The starting design was a nanobody of 112 residues, set against a YopX family protein from Muribaculaceae.

Target sequence: MRKYKFRGKSADTKEWLVGALVPNGKRPCIAPFGELFHLEEVSHETVGQFVELTDRNKREVYEGDILKWKEYDFEKIGVVIWSPSGVFIGHPREHGIQCIGVASTIKETEIIGNIHDNLDLLKGASNG

Starting nanobody: EVQLVESGGGLVQAGGSLRLSCVASGITSGNYFMAWYRQPPGNERDWVATIILSATDYADSVKGRFTVSRDNAKNTLYLQMNSLEPEDTATYYCWDYFGNIWGQGTLVTVSS

The predicted pose of the binder on its target:
């Protein structure tokens, strides 16, 4: 059975919530699973979908997570992008037409943060 | 068919502001990875700003003066350009990762 799971940062407490997404235009809510009466508004920009994959440490990967991995002797870093055609990894300072990585490599990566809490990690890896 | 159409360019005096738009047609809502580039006269195309989901990043030369944003309901990418300088004179292009396409560009001329 396919699982539909989202995260979002509470508009009030700024804490991350995980559960079902309840759309409401620019004021979406998350309802934690098993809590029928607990809807909490989340910041629209922070909403990310679970991509049904885990990293090398068995942590669940969400849209907007920042991943780190190695290719040969080079450390790579990128942002998880979910799309109908698949899961991609991209970096804002990388040129070109392709994502940096593909879904098949996610199990060999490590979650090091997310774009909402740890944006500066992308600047370090690009050596801006 | 997928197309990007930039608009909002023009002639502006130094210190002024412009807002560029890039409208995507034929692409579904969900253009999560888009960027602005610019090509000064006689030079190569340079990166200006990128947006991935809600994350943004900017070239050092425009940081603090330019803001990239997106309206998914309108399939439109924006570039708000403030405190414009003559060195900002260029043809500005938007780029969409998933379509791997460029717009035809919009010319921005900043006069002294």
């Amino acid at each position: 059975m396919r699982k539909y799971k989202f995260r979002g940062k509470s508009a009030d407490t700024k804490e991350w919530l995980v559960g079902a997404l309840v759309p409401n235009g620019k004021r979406p809510c998350i309802a934690p699973f098993g809590e029928l009466f607990h809807l909490e508004e989340v910041s629209h920009e922070t909403v990310g979908q679970f991509v049904e994959l885990t990293d090398r440490n068995k942590r669940e990967v969400y849209e907007g997570d920042i991943l780190k991995w190695k290719e040969y002797d080079f450390e790579k870093i990128g942002v998880v992008i979910w799309s109908p055609s698949g899961v991609f990894i991209g970096h804002p300072r990388e040129h070109g037409i392709q994502c940096i990585g593909v879904a098949s490599t996610i199990k060999e990566t490590e979650i090091i943060g997310n774009i909402h809490d740890n944006l500066d990690l992308l600047k370090g890896a690009s050596n801006g | 068919e997928v197309q990007l159409v930039e608009s909002g360019g023009g002639l502006v005096q130094a210190g002024g502001s412009l807002r560029l738009s890039c409208v995507a047609s034929g692409i579904t809502s969900g253009n999560y990875f888009m960027a602005w580039y610019r090509q000064p006269p006689g030079n190569e195309r340079d990166w200006v700003a990128t947006i991935i989901l809600s994350a943004t990043d900017y070239a050092d030369s425009v940081k603090g003066r330019f803001t990239v944003s997106r309206d998914n309901a309108k399939n439109t990418l924006y570039l708000q350009m403030n405190s414009l300088e003559p060195e900002d004179t260029a043809t500005y292009y938007c780029w969409d990762y998933f379509g791997n396409i460029w717009g035809q560009g919009t010319l921005v001329t900043v006069s002294s």

Numbering runs sequentially along each chain, not by an antibody scheme. All structures here were modeled rather than measured, so every effect on binding is a prediction.

The binder's Tyr32, Phe33, Ile52 and Phe98 gathered around Ile81, on a target strand. Its framework and CDR2 held the target loop from Pro92 to His95, where binder Asp57 formed a salt bridge with Arg93. Binder Leu53 and Ala55 rested on target Ile115. Each round of swaps was compared with the best design so far, called the reference.

Round 1 combined Phe33Trp, Thr50Leu and Ser54Tyr, and predicted affinity fell. No reliable pose emerged. All three added bulk, and leucine lacked the hydroxyl with which Thr50 could hydrogen-bond to the target's Pro92 backbone, but the blame could not be apportioned.

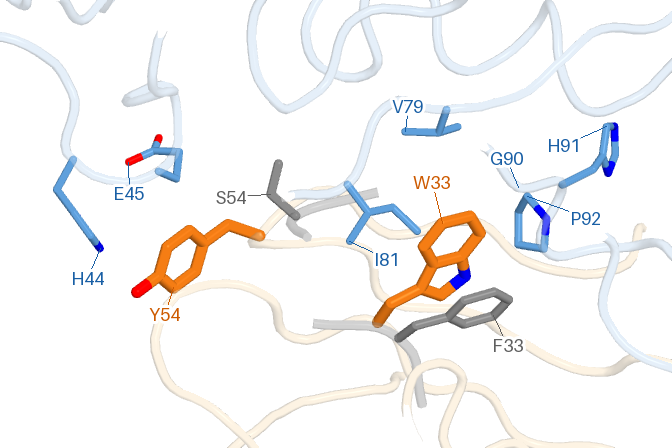
Phe33Trp and Ser54Tyr near target Glu45, Ile81 and Pro92, with old side chains gray, new ones orange and target residues blue. Throughout, dashed lines are the polar contacts of just the one model drawn; the description keeps to bonds found in a majority of the models.

In round 2, the binder with Asp57Arg was expected to bind less avidly than the reference. Its placement became uncertain. The swap put a positive charge where aspartate had paired with target Arg93, so repulsion was a likely cause.

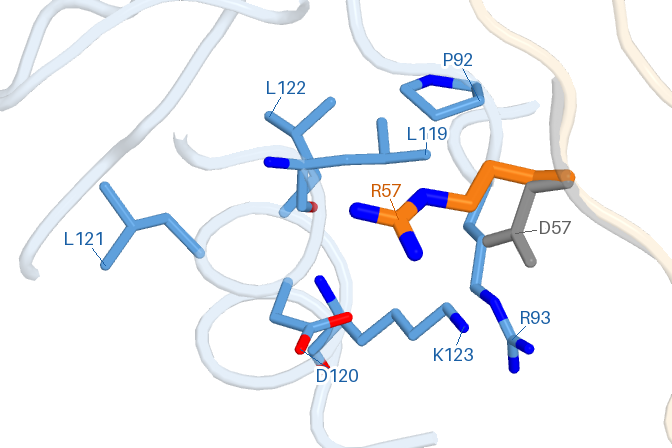
Asp57Arg laid onto the earlier pose, near target Pro92 and Arg93.

Under Tyr32Lys, in round 3, the modeled interface became far stronger. Tyrosine had only leaned on target Ile81. Lysine kept that contact and added a salt bridge to target Glu63 and a hydrogen bond to the Trp82 backbone. Its long chain apparently suited a hydrophobic surface with polar partners just beyond. This became the reference.

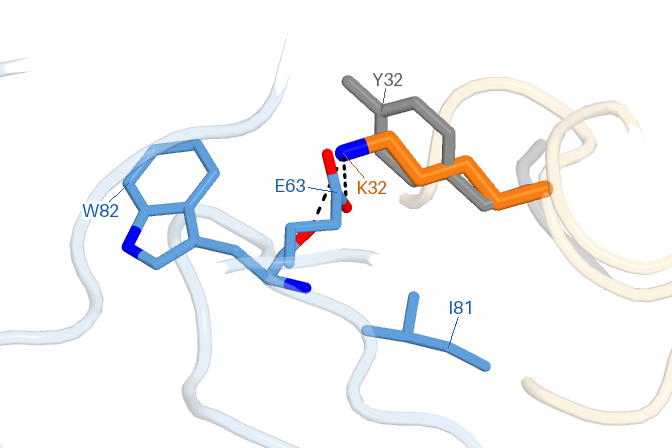
Tyr32Lys with target Glu63, Ile81 and Trp82.

Round 4's Phe33Glu, Ile52Tyr and Tyr58Met made the binder stick far less tightly in the prediction. No dependable pose was found. The swaps brought charge and bulk to the nonpolar patch around target Ile81, and any of the three could have contributed.

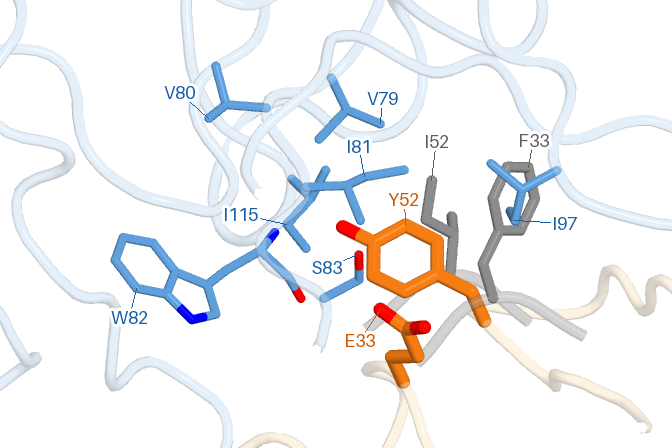
Ile52Tyr and Phe33Glu near target Val79, Ile81 and Ile97.

Round 5 tried Phe33Arg alone and gave reason to expect far weaker binding. The model could not settle on a pose. Phenylalanine had lain against target Ile81, Gly90 and Ile97, a site probably too hydrophobic to accept a charge.

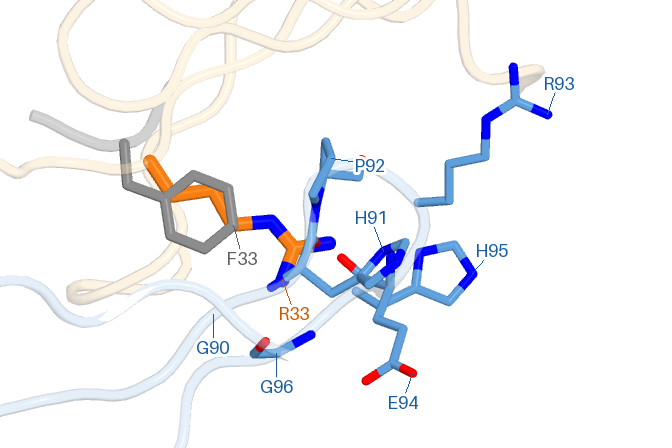
Phe33Arg laid onto the earlier pose, beside target Gly90 to Gly96.

For Leu53Gly, in round 6, predicted affinity dropped sharply. Leucine had touched target Glu63 and Ile115, whereas glycine held nothing steadily. Binder Lys32 also lost its hold on target Ile81 and Trp82, suggesting that leucine helped seat neighboring residues.

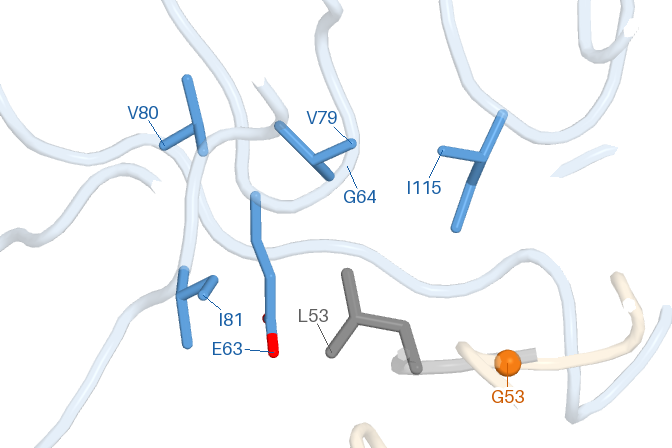
Leu53Gly near target Glu63, Ile81 and Ile115.

With Asp57Asn, round 7's binder was predicted to bind less avidly. Asparagine stayed against target Pro92 and Arg93 and gained a hydrogen bond to the Pro92 backbone, but the salt bridge disappeared, as did binder Tyr58's backbone bond to Arg93. With size almost unchanged, the missing charge seemed responsible.

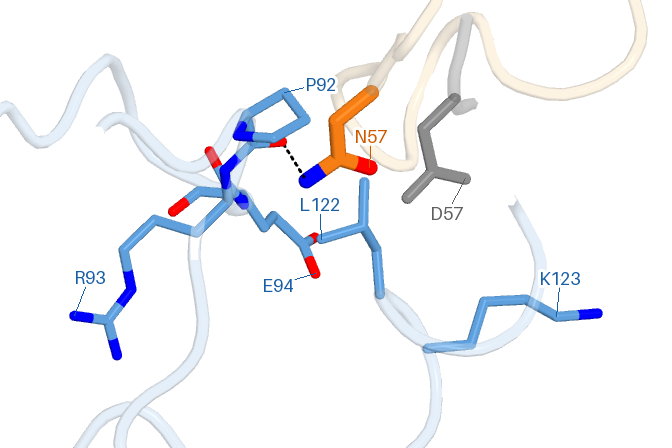
Asp57Asn beside target Pro92 and Arg93.

Under round 8's Ile52Phe, Leu53Tyr and Tyr97Gln, the computed interface became far weaker. No trustworthy pose remained. The new CDR2 rings may have crowded target Val79 and Ile81, while glutamine removed the ring that had met target His95.

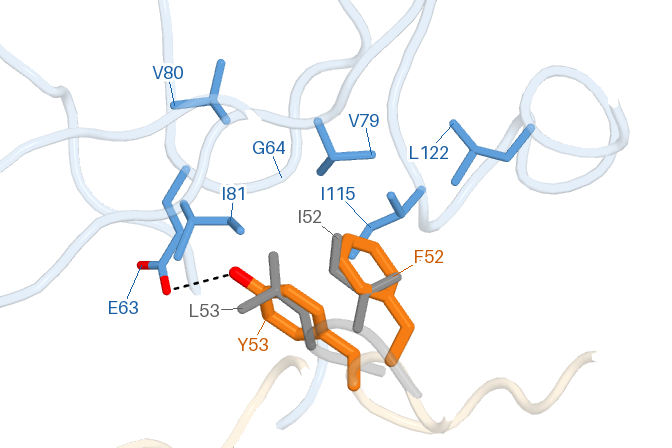
Ile52Phe and Leu53Tyr near target Val79, Ile81 and Ile115.

Round 9's Ser54Gly, Asp57Trp and Tyr58Gln left the modeled binder sticking about as before. Hydrogen bonds to target His116 and Arg93 were lost, along with the Arg93 salt bridge. Tryptophan spread over target Pro92, Ile115, Leu119 and Leu122, and that hydrophobic contact may have compensated. The reference stayed.

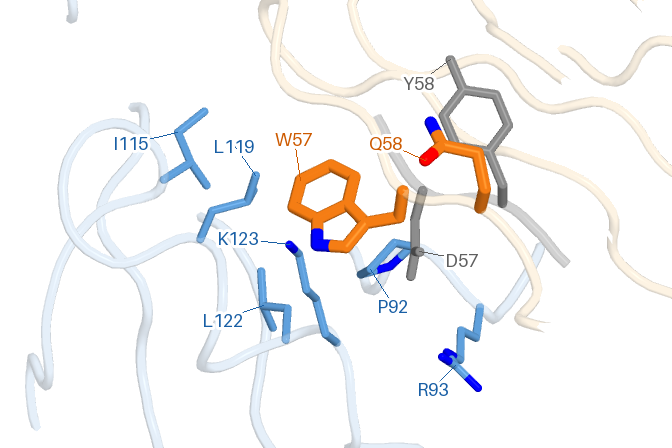
Asp57Trp and Tyr58Gln near target Arg93, Ile115, Leu119 and Leu122.

Round 10 brought Ser29Asp, Ala55Val and Phe98Ile, with reason to expect stronger binding. Serine had made no lasting contact, but aspartate touched target Ser83 and hydrogen-bonded to Ser85. Valine extended from target Ile115 to Leu119 and Leu122, while isoleucine kept only Phe88 among phenylalanine's target partners. All three were carried forward, their separate contributions unknown.

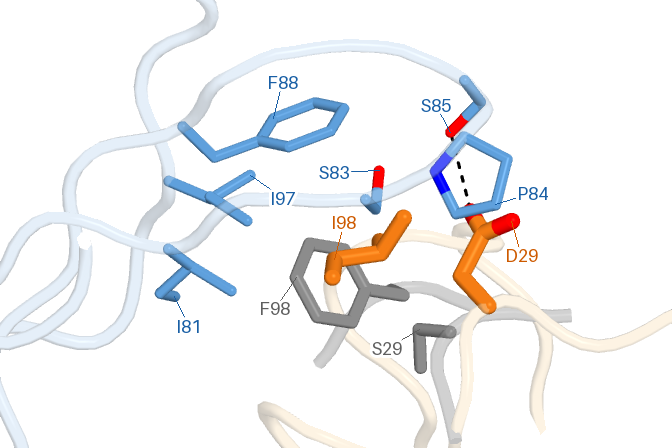
Phe98Ile and Ser29Asp near target Ser83, Ser85 and Phe88.

With Ile52Val, Ser54Gly and Asn100Lys, in round 11, predicted affinity improved. Valine met target Ile115 in place of the patch around Ile81, position 54 stayed peripheral, and lysine reached target Ile97. Binder Tyr37 and Trp47 gained hydrogen bonds to the target backbone at His95 and Pro92 respectively, perhaps through a slight reseating. This set became the reference.

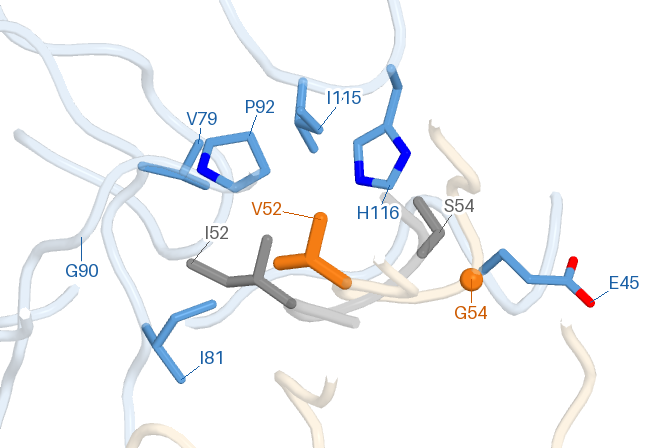
Ile52Val and Ser54Gly near target Glu45, Ile81 and Ile115.

In round 12, the binder with Leu53Ile was expected to bind less avidly. Isoleucine kept target Glu63 and Ile81 and added Ile115, yet binder Tyr37 lost target His95 and binder Phe33 lost Pro92. Branching nearer the backbone may have disturbed the wider fit.

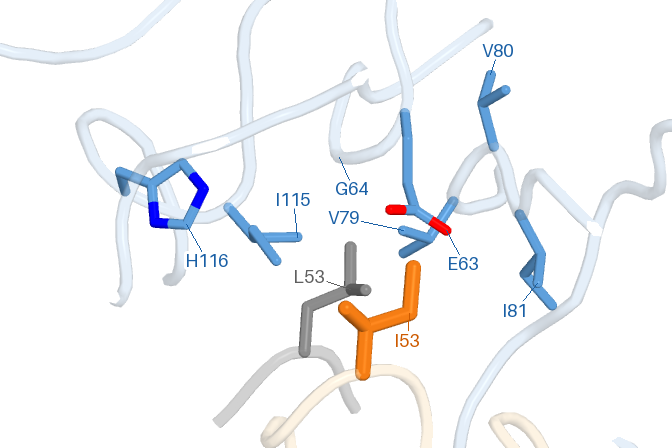
Leu53Ile among target Glu63, Ile81 and Ile115.

Under Leu53Ser, Thr56Pro and Tyr97Leu, in round 13, the modeled interface became far weaker. Serine only grazed the target, and position 56 remained marginal. Leucine retained target Ile97 but lost tyrosine's contact with His95 and its hydrogen bonds to the Pro92 and Glu94 backbone. Both CDR2 and CDR3 thus appeared to lose an anchor.

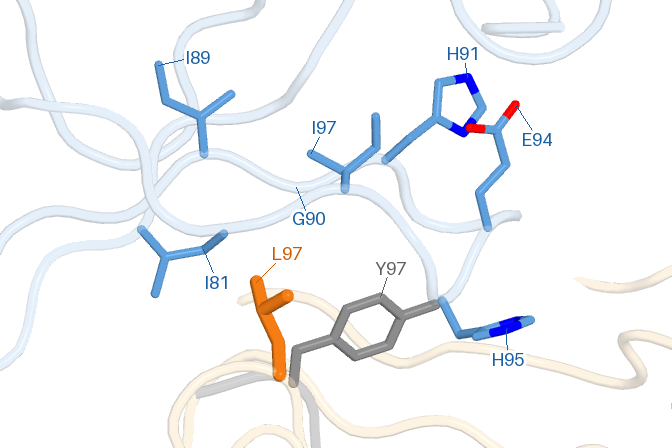
Tyr97Leu near target Glu94, His95 and Ile97.

Round 14's Asp29Ser, Phe33Val and Asp57Gly made the binder stick less tightly in the prediction. The pose moved. Hydrogen bonds to target Ser83 and Ser85 vanished, as did the Arg93 salt bridge, and valine fell short of target Gly90 and Pro92. Any of these losses could have mattered.

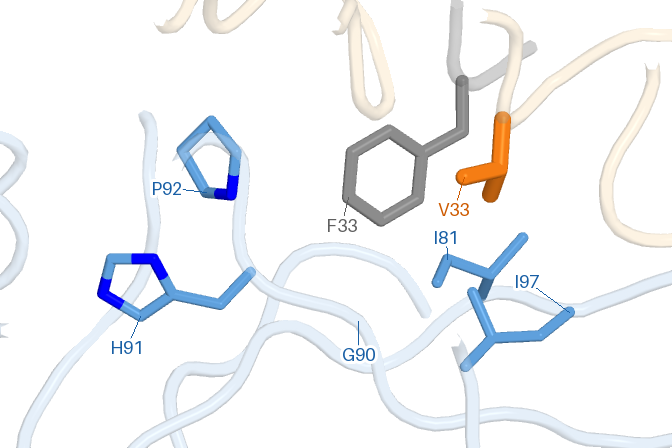
Phe33Val near target Ile81, Pro92 and Ile97.

Round 15 joined Lys32Ile, Tyr97Phe and Ile98Lys, and far weaker binding was expected. Isoleucine lost all of Lys32's contacts, and phenylalanine, lacking a hydroxyl, made no bonds to the target backbone. The new lysine reached target Ile81 and the Trp82 backbone, but left Phe88 and did not restore the salt bridge to target Glu63.

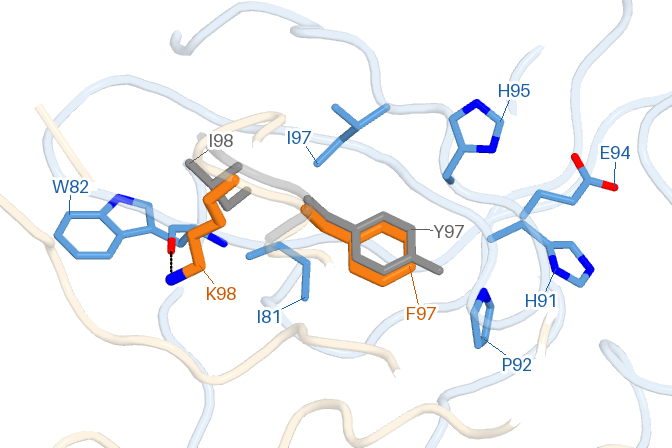
Tyr97Phe and Ile98Lys near target Trp82, Glu94 and His95.

For Thr50Gln, in round 16, predicted affinity was severely compromised. The binder shifted, glutamine bonded to target Ser83 and Ser85 instead of Pro92, and binder Tyr37 lost target His95. The longer side chain probably could not fit threonine's place against the loop.

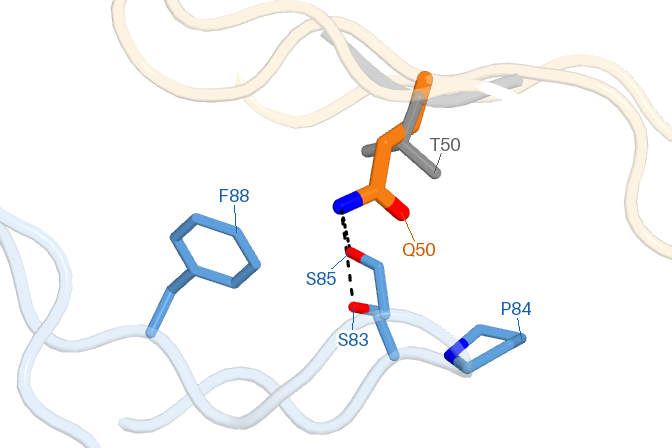
Thr50Gln near target Ser83 and Ser85, with the old binder laid onto the new pose.

With Val55Ser, round 17's binder was predicted to bind about as avidly as the reference. Serine lost target His116 but kept Ile115 and Leu119, suggesting a tolerant position. Valine was retained.

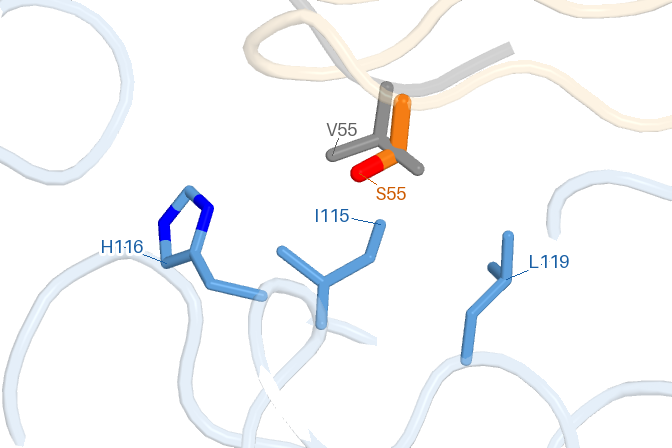
Val55Ser with target Ile115, His116 and Leu119.

Under round 18's Asp29Thr, Lys32Val and Val52Trp, the computed interface became far weaker. No credible pose was obtained. Valine could not pair with target Glu63, threonine shortened the reach toward target Ser85, and tryptophan may have been too large beside target Ile115.

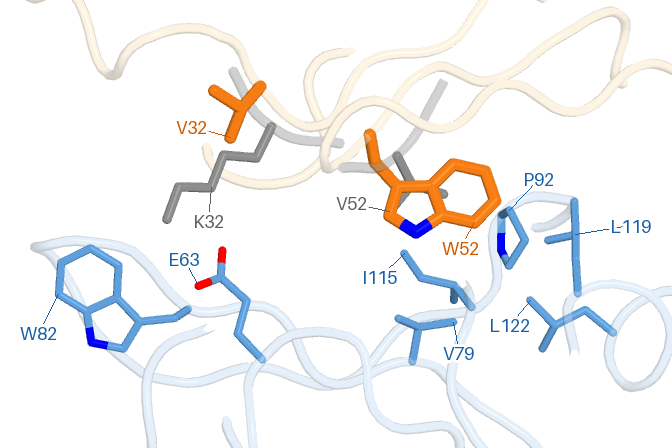
Val52Trp and Lys32Val near target Glu63, Trp82 and Ile115.

Round 19's Phe33Tyr, Thr50Ser and Ile98Pro made the modeled binder stick less tightly. Tyrosine hydrogen-bonded to target Glu63 and Trp82 but left Gly90, Pro92 and Ile97. Serine preserved threonine's contacts, while proline only brushed target Ile81 and Phe88. The new polar bonds apparently did not repay the lost hydrophobic contact.

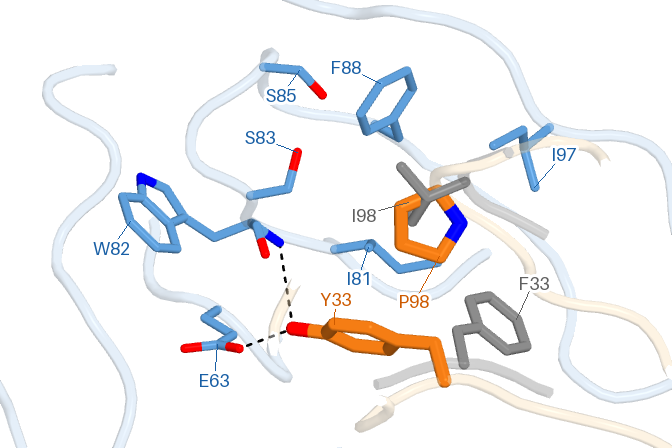
Phe33Tyr and Ile98Pro near target Glu63, Ile81 and Phe88.

The best design overall came from round 11 and carried Ser29Asp, Tyr32Lys, Ile52Val, Ser54Gly, Ala55Val, Phe98Ile and Asn100Lys. It was predicted to bind far better than the start, with a confidently modeled interface.

Final nanobody: EVQLVESGGGLVQAGGSLRLSCVASGITDGNKFMAWYRQPPGNERDWVATIVLGVTDYADSVKGRFTVSRDNAKNTLYLQMNSLEPEDTATYYCWDYIGKIWGQGTLVTVSS

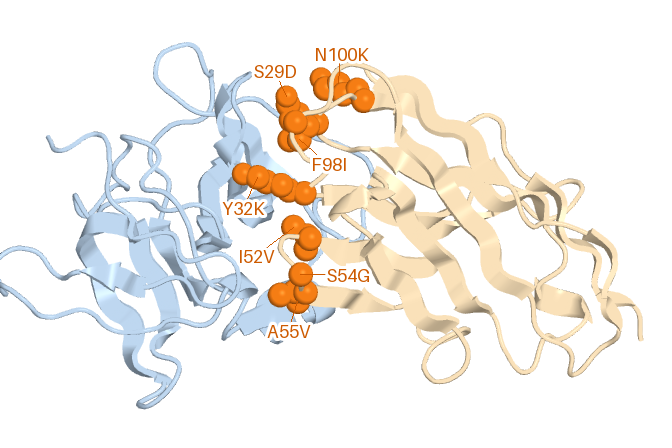
The final complex, target pale blue and binder pale orange, with side chains that differ from the start as orange spheres.

The predictions favor a binder that covers the hydrophobic surface around target Ile81 and grips the target backbone from Pro92 to His95. Single swaps gave the clearest support to binder Lys32 for pairing with target Glu63, Phe33 for nonpolar cover, a short hydroxyl-bearing Thr50 against target Pro92, and Leu53 rather than glycine or isoleucine. Binder Asp57 suits target Arg93, although tryptophan there was tolerated alongside other swaps.

Combined swaps suggest, less firmly, keeping binder Asp29 near target Ser85, a modest aliphatic residue at 52, Tyr97 with its hydroxyl, and a hydrophobic residue at 98 against target Phe88. Binder positions 54 and 55 appear forgiving. The models argue against charge at binder position 33, arginine at 57, longer side chains at 50 and, tentatively, aromatic rings at 52.